# Antibody substitutions against a molybdopterin oxidoreductase subunit

Our target is the 4Fe-4S cluster-binding subunit of a Bacillota molybdopterin oxidoreductase, or possibly one domain of it.

Target sequence: MNKIIKKCKVCPIGCELIIFENKSTPSGYTVEGNSCGKGIEFGIKEITEPSRILTGRVLLRNGTIKHLPVKTTGVIPKDKVDEVMKIFNTVEVTGPIKRGDIVIKNILGLGVDVIAARKA

Starting antibody Fv, numbered sequentially along each chain: VH: QVQLVQSGAEVKKPGSSVKVSCKASGYTFDLYLIHWVRQAPGQGLEWIGVILPLIDHKAYNQKFKGRATITADKSTSTAYMELSSLRSEDTAVYYCARQDLVVSYHYDGLDVWGQGTLVTVSS VL: QIQLTQSPSSLSASVGDRVTITCSASSSNNDLYWYQQKPGKAPKAWIYKTSSLHSGVPSRFSGSGSGTDYTLTISSLQPEDFATYYCQQDYGTSLTFGGGTKVEIK

The predicted pose of the binder on its target:
């Protein structure tokens, strides 16, 4: 039986969660080591939804500072999300930009581009 | 004017360390990647690693992992590359070069290079 | 890790010659870069995004290619073009250089 260990982030206690397969449960997993019920939900999401496509906004300089909606072309590992969001909040682009234009190529070496979600 | 100005040439003994500086001017330092590239005499270009100063994100060529340390001081707009446990084969010119993090319609790749720093490792 | 093989490693040519340098990647990538380097000097950005000339690069230079095979062509070699040319690919923060092609006077 394979066990996966995750640190719970839903409260300041920071419980060490032990997660293993259990076909008897609706999720197919059992979570142990949680201090609250939210730790169970967190543990299951860490196994089943570890990454996602990110959306955000970057600064757009076109005579006046504005924002350009952006998204990633693929999934970003959960442990890189904060770094990617800090880049989004800081970088500045200038127009003209078409929907789908690459704004940042291969962000953080992850094999994922950041593209414009609308024209500007 | 965008410039990268590197520290002067160094002569080192085997087993010692060297730290090369790269001072940037004329642009927003935090928002550009700084790469380090070396060139041994008569040889090609070899990538060492990179830093994005904004978030202190670093990546290294596996060949140099454990020996190379790349840092940046945002307050002085200066990047550093330190190479430890020097050997004679580390004799090379060391370059810093910047890369725009944001794709540019006018410029892409390593658009500005430092002048190079010769490091000689000999007994 | 992408590997780049440049060919030839060196060539001799006369002023006015058409020169072609190749760069082969170990895996497909749509972006390839070229740098010119003269002895004792830092490399200079030369061609980006496979075919776009960097500012100040003469129009006798061209780049082409797709997939794994790329070329740099000088339509009529000039005295100032004698240099070493390096291809490069990046994928985010990681870089790989080709071995270089030295263009020498015949």
């Amino acid at each position: 039986m394979n066990k996966i260990i995750k640190k719970c982030k839903v409260c300041p206690i920071g419980c060490e969660l032990i997660i293993f397969e259990n076909k008897s449960t609706p999720s197919g997993y059992t979570v142990e080591g949680n201090s609250c019920g939210k730790g169970i939900e967190f543990g299951i999401k860490e196994i089943t939804e570890p990454s996602r496509i990110l959306t955000g906004r970057v600064l757009l300089r076109n005579g006046t500072i504005k924002h350009l909606p952006v998204k990633t072309t693929g999934v970003i590992p959960k442990d890189k999300v904060d770094e990617v969001m800090k880049i989004f909040n800081t970088v500045e682009v200038t127009g003209p930009i078409k929907r789908g234009d690459i704004v940042i190529k291969n962000i953080l070496g992850l094999g994922v581009d950041v593209i414009a979600a609308r024209k500007a | 004017q965008v410039q990268l100005v590197q520290s002067g040439a160094e002569v080192k003994k085997p087993g010692s360390s060297v730290k090369v500086s790269c001072k940037a001017s004329g642009y927003t330092f935090d928002l550009y990647l700084i790469h380090w590239v070396r060139q041994a005499p008569g040889q090609g270009l070899e990538w060492i690693g990179v830093i994005l100063p904004l978030i202190d994100h670093k990546a290294y060529n596996q060949k140099f992992k454990g020996r190379a340390t790349i840092t940046a001081d945002k307050s002085t707009s200066t990047a550093y590359m330190e190479l430890s446990s020097l050997r004679s084969e580390d004799t090379a010119v060391y370059y810093c070069a910047r890369q725009d993090l944001v794709v540019s319609y006018h410029y892409d790749g390593l658009d500005v290079w430092g002048q190079g720093t010769l490091v000689t490792v000999s007994s | 890790q992408i590997q780049l093989t440049q060919s030839p490693s060196s060539l001799s040519a006369s002023v006015g010659d058409r020169v072609t340098i190749t760069c082969s990647a170990s895996s497909s990538n749509n972006d390839l870069y070229w740098y010119q380097q003269k002895p004792g000097k830092a490399p200079k950005a030369w061609i980006y995004k496979t075919s776009s000339l960097h500012s100040g690069v003469p129009s006798r230079f061209s780049g082409s290619g797709s997939g794994t095979d790329y070329t740099l062509t000088i339509s009529s070699l000039q005295p100032e073009d004698f240099a070493t040319y390096y291809c490069q690919q990046d994928y985010g923060t990681s870089l790989t250089f080709g071995g270089g092609t030295k263009v020498e006077i015949k």

Every structure and change in binding you will see is predicted, not measured.

## Candidate 1

We begin with heavy-chain Ile55 to Val and light-chain Thr93 to Ser, and the pair is predicted to bind far more tightly. Valine keeps isoleucine's contacts with target Glu83, Lys86 and Ile87, while neighbouring heavy-chain Leu54 now reaches Lys86 too. Serine, like threonine, only grazes the target. These small shifts don't explain so large a gain, and we can't credit either substitution alone. This becomes the parent, the design we build on.

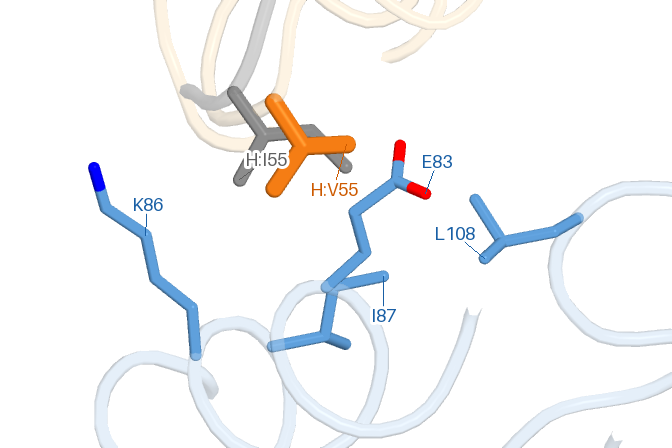
Heavy-chain Ile55 to Val, old side chain gray and new orange, with target Glu83, Lys86, Ile87 and Leu108 in blue. Only one of the repeated predictions is pictured each time, with dashes for its possible hydrogen bonds; the text follows the consensus of the predictions, so the two can differ.

## Candidate 2

Next come heavy-chain Tyr105 to His and light-chain Gly92 to Lys, which leave the score about level. Histidine trades packing against target Pro96 for a hydrogen bond to the target's Glu92 backbone. Lysine keeps glycine's backbone bond to target Asn106, and its side chain adds no contact. The parent stays.

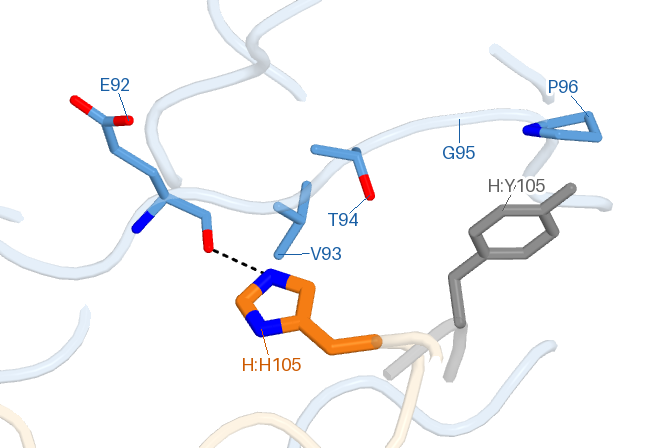
Heavy-chain Tyr105 to His beside target Glu92 through Pro96.

## Candidate 3

Heavy-chain Leu54 to Phe with heavy-chain His106 to Thr is expected to hurt badly. Leu54 rests against target Lys86, Ile87 and Thr90, whereas His106 has no stable contact. Perhaps the ring is too bulky for that helix, but the candidate can't be placed reliably, so this is inference. We drop both.

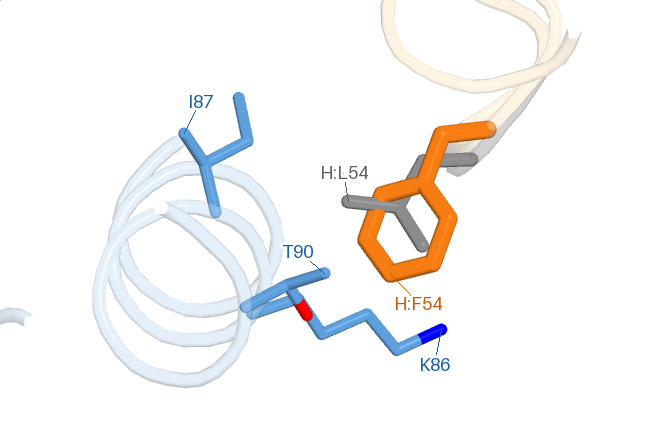
Heavy-chain Leu54 to Phe with target Lys86, Ile87 and Thr90.

## Candidate 4

What about light-chain Asp90 to Glu? Predicted binding is essentially unchanged. Aspartate just brushes target Lys105, and the longer glutamate hydrogen-bonds to target Asn106. Some heavy-chain packing on target Ile87 and Ile104 disappears, possibly cancelling that gain. We keep the parent.

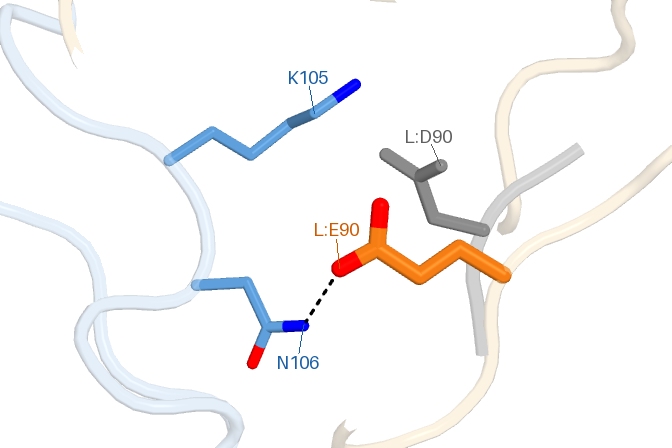
Light-chain Asp90 to Glu near target Lys105 and Asn106.

## Candidate 5

With heavy-chain Ser104 to Leu, the antibody is predicted to bind more tightly. Serine has no lasting partner, but leucine lies against target Ile97, Asp101 and Val103. Burying this largely nonpolar patch probably outweighs the packing lost at target Ile87 and Ile104. We carry Leu104 forward.

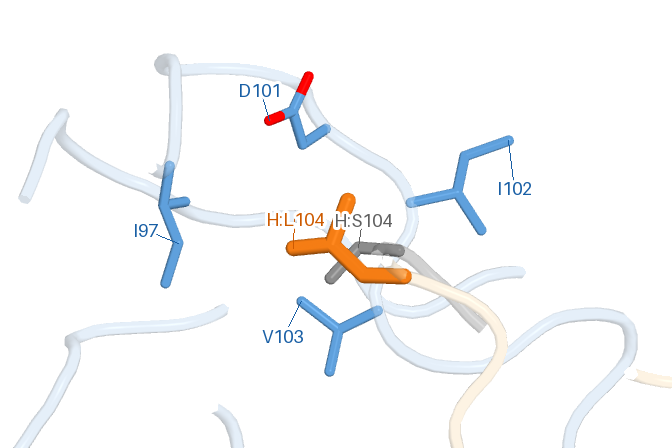
Heavy-chain Ser104 to Leu with target Ile97, Asp101, Ile102 and Val103.

## Candidate 6

Now take heavy-chain Val102 to Trp and Leu104 to Asp. The result is far inferior by the score. No trustworthy complex emerges, so we reason from the parent. Aspartate would put a negative charge on that nonpolar patch, beside the target's own Asp101. Tryptophan may crowd target Val91 through Val93, which valine only skims. Neither is kept.

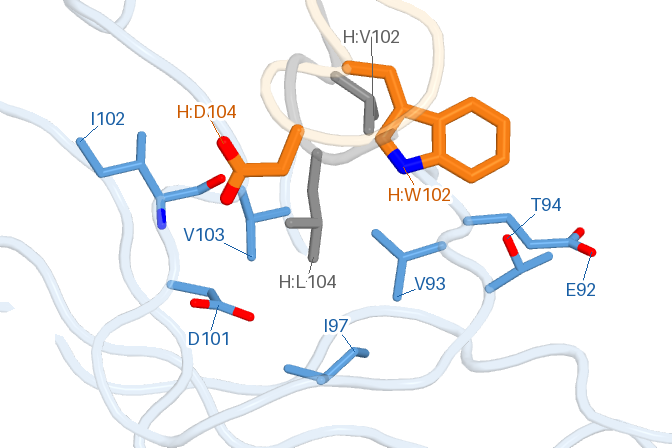
Heavy-chain Val102 to Trp and Leu104 to Asp, laid onto the parent's pose, with target residues including Val93, Ile97, Asp101 and Val103.

## Candidate 7

Heavy-chain Val55 to Met, together with heavy-chain Tyr105 to Gln, is predicted to bind far more weakly. In the parent, valine meets target Glu83 and Lys86, while tyrosine covers target Gly95 and Pro96 and bonds to the proline's backbone. Losing a ring against proline could be costly, as could a longer side chain against the helix. Without a dependable structure we can't tell, and the parent stands.

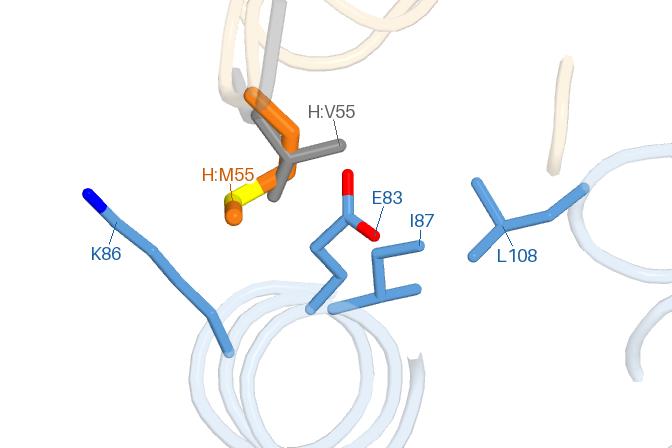
Heavy-chain Val55 to Met, laid onto the parent's pose, with target Glu83, Lys86, Ile87 and Leu108.

## Candidate 8

Here heavy-chain Leu33 to Tyr accompanies heavy-chain Tyr105 to His, and the combination is expected to help. Where leucine makes no steady contact, Tyr33 hydrogen-bonds to the backbone of target Leu108. His105 preserves both the packing and the backbone bond at target Pro96. Meanwhile, heavy-chain Leu101 settles against target Ile87, Val91 and Ile104. The new bond and packing plausibly explain the gain, though the credit belongs to the pair. Both enter the parent.

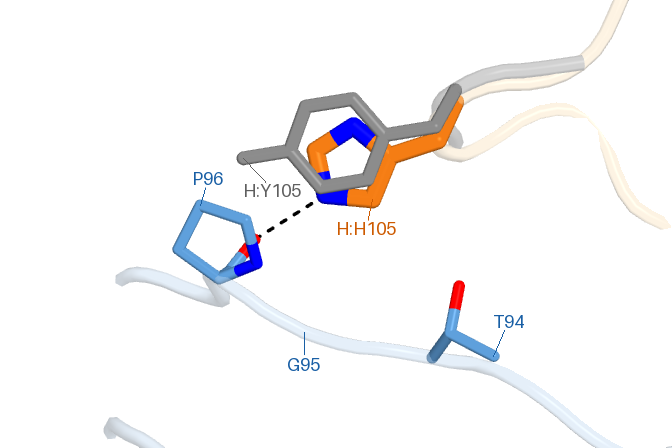
Heavy-chain Tyr105 to His beside target Thr94, Gly95 and Pro96.

## Candidate 9

Light-chain His54 to Phe plus light-chain Asp90 to Glu is superior by the score. Glutamate turns a glancing contact with target Asn106 into a hydrogen bond, while position 54 has no stable target contact before or after. Remember that Glu90 alone made this bond in an earlier parent with no net benefit. The difference may lie in phenylalanine or in the changed parent; the contacts don't settle it. We keep both.

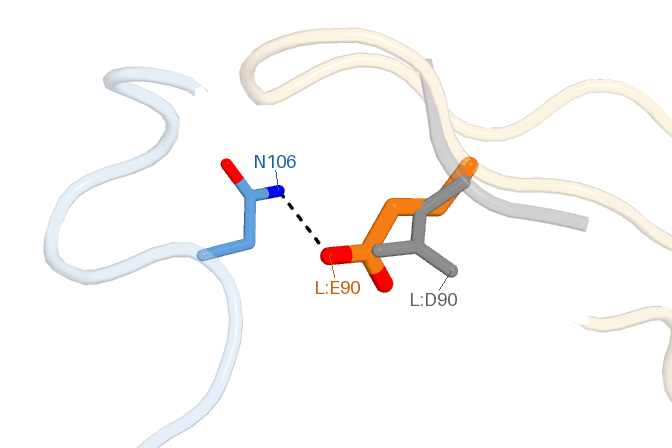
Light-chain Asp90 to Glu with target Asn106.

## Candidate 10

With heavy-chain Leu101 to Tyr and light-chain Glu90 to Arg, the antibody is predicted to bind more weakly. Tyrosine gains a hydrogen bond to target Thr90 but gives up target Val91, and arginine loses the bond to target Asn106. Salt bridges from heavy-chain Asp108 and light-chain Asp31 to target Lys105 also vanish, perhaps because arginine's positive charge disturbs that acidic cluster. We return to the parent.

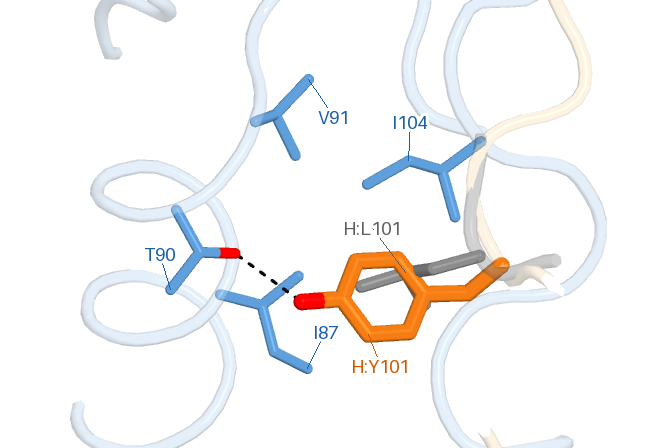
Heavy-chain Leu101 to Tyr among target Ile87, Thr90, Val91 and Ile104.

## Candidate 11

Consider heavy-chain Leu54 to Asp and light-chain Gly92 to Ser. Together they are expected to hurt severely, and we discard them. The binding geometry is now uncertain. Since light-chain position 92 appeared to tolerate lysine, suspicion falls on aspartate, a poor replacement for leucine's hydrophobic packing on the target helix.

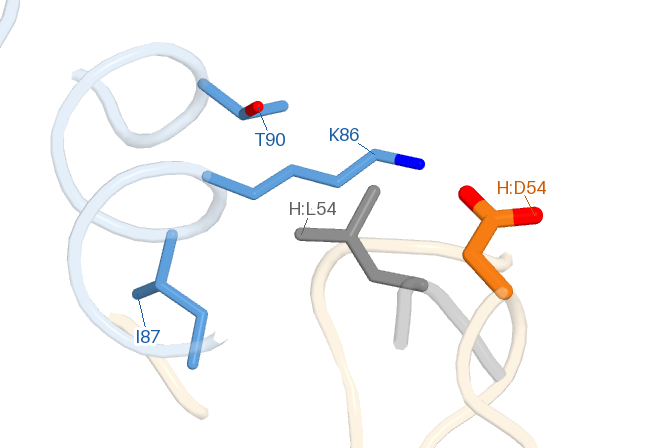
Heavy-chain Leu54 to Asp, laid onto the parent's pose, with target Lys86, Ile87 and Thr90.

## Candidate 12

Heavy-chain Leu101 to Asp, on its own, is far inferior by the score. Leucine sits among target Ile87, Val91 and Ile104, and with aspartate no convincing pose is found. The likely reason is that a carboxylate would have to shed water to enter a site offering it no partner. Leucine stays.

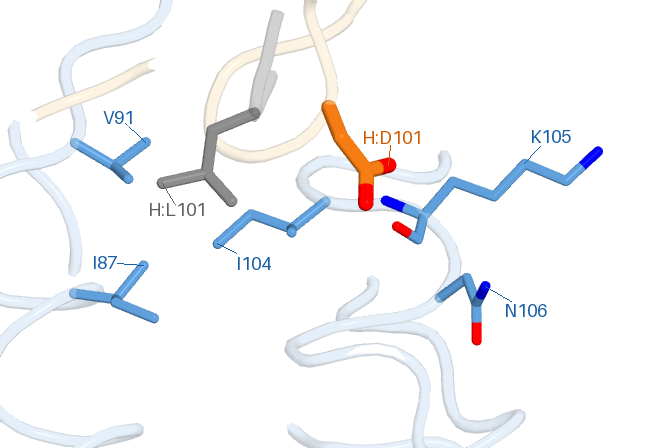
Heavy-chain Leu101 to Asp with target Ile87, Val91 and Ile104 through Asn106.

## Candidate 13

Changing heavy-chain Tyr33 to His is expected to hurt. The hydrogen bond to the target's Leu108 backbone goes, and nothing replaces it. Histidine is presumably too short to reach, which supports a real role for tyrosine's hydroxyl. We retain Tyr33.

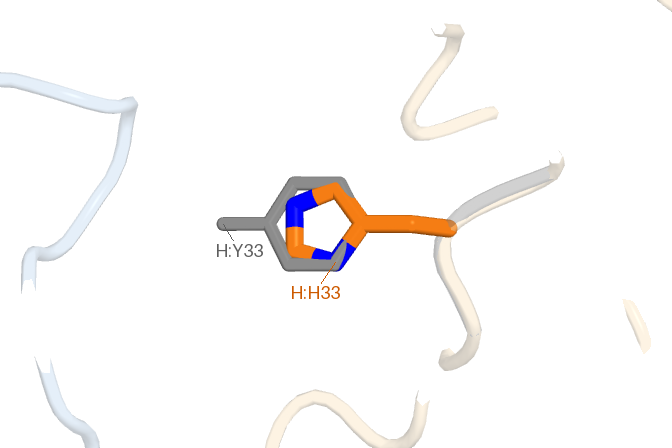
Heavy-chain Tyr33 to His, with the parent laid onto the new pose and no target residue close enough to draw.

## Candidate 14

Heavy-chain Val55 to Asn with heavy-chain Val102 to Ile is predicted to bind far more weakly. Asparagine only skims target Glu83 and Lys86, where valine packs. Isoleucine keeps its contact with target Val91, but heavy-chain Leu101 loses that residue, and heavy-chain His105 lets go of target Pro96. Polarity at the helix, extra bulk in the loop, or both may be responsible. Neither substitution is adopted.

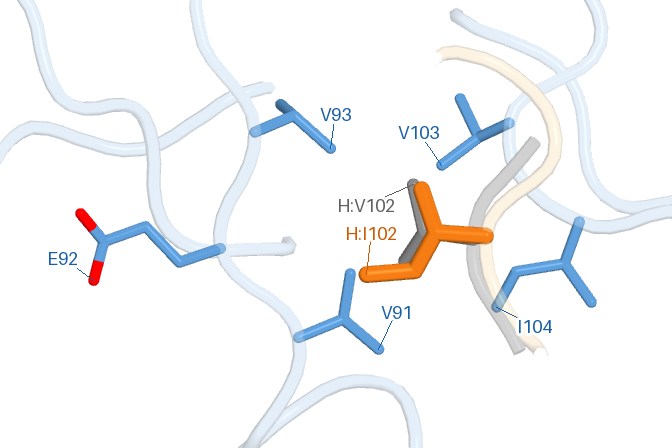
Heavy-chain Val102 to Ile with target Val91 through Val93, Val103 and Ile104.

## What the target wants

Our best design is candidate 9, predicted to bind far more tightly than the start, with a confidently modelled interface. It carries heavy-chain Tyr33, Val55, Leu104 and His105, and light-chain Phe54, Glu90 and Ser93.

Its sequence: VH: QVQLVQSGAEVKKPGSSVKVSCKASGYTFDLYYIHWVRQAPGQGLEWIGVILPLVDHKAYNQKFKGRATITADKSTSTAYMELSSLRSEDTAVYYCARQDLVVLHHYDGLDVWGQGTLVTVSS VL: QIQLTQSPSSLSASVGDRVTITCSASSSNNDLYWYQQKPGKAPKAWIYKTSSLFSGVPSRFSGSGSGTDYTLTISSLQPEDFATYYCQQEYGSSLTFGGGTKVEIK

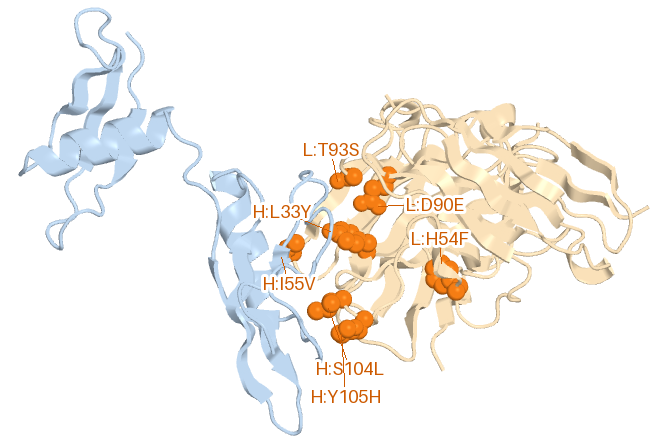
The final complex, target pale blue and antibody pale orange, with side chains that differ from the start as orange spheres.

The predictions favor medium-sized aliphatic side chains on the heavy chain: Leu54 and Val55 against the target helix from Glu83 to Thr90, Leu101 among target Ile87, Val91 and Ile104, and Leu104 over target Ile97 and Val103. Heavy-chain Val103 also pairs, backbone to backbone, with target Val103.

Around that core, they favor polar groups with enough reach: heavy-chain Tyr33 to the target's Leu108 backbone, a hydrogen-bonding ring at heavy-chain 105 against target Pro96 and, less certainly, light-chain Glu90 to target Asn106. Heavy-chain Asp108 and light-chain Asp31 give target Lys105 its acidic partners.

They disfavor aspartate at heavy-chain 101 and histidine at heavy-chain 33. Paired substitutions add more tentative warnings: avoid acids at heavy-chain 54 and 104, extra bulk at heavy-chain 54 and 102, long or polar side chains at heavy-chain 55, and positive charge at light-chain 90.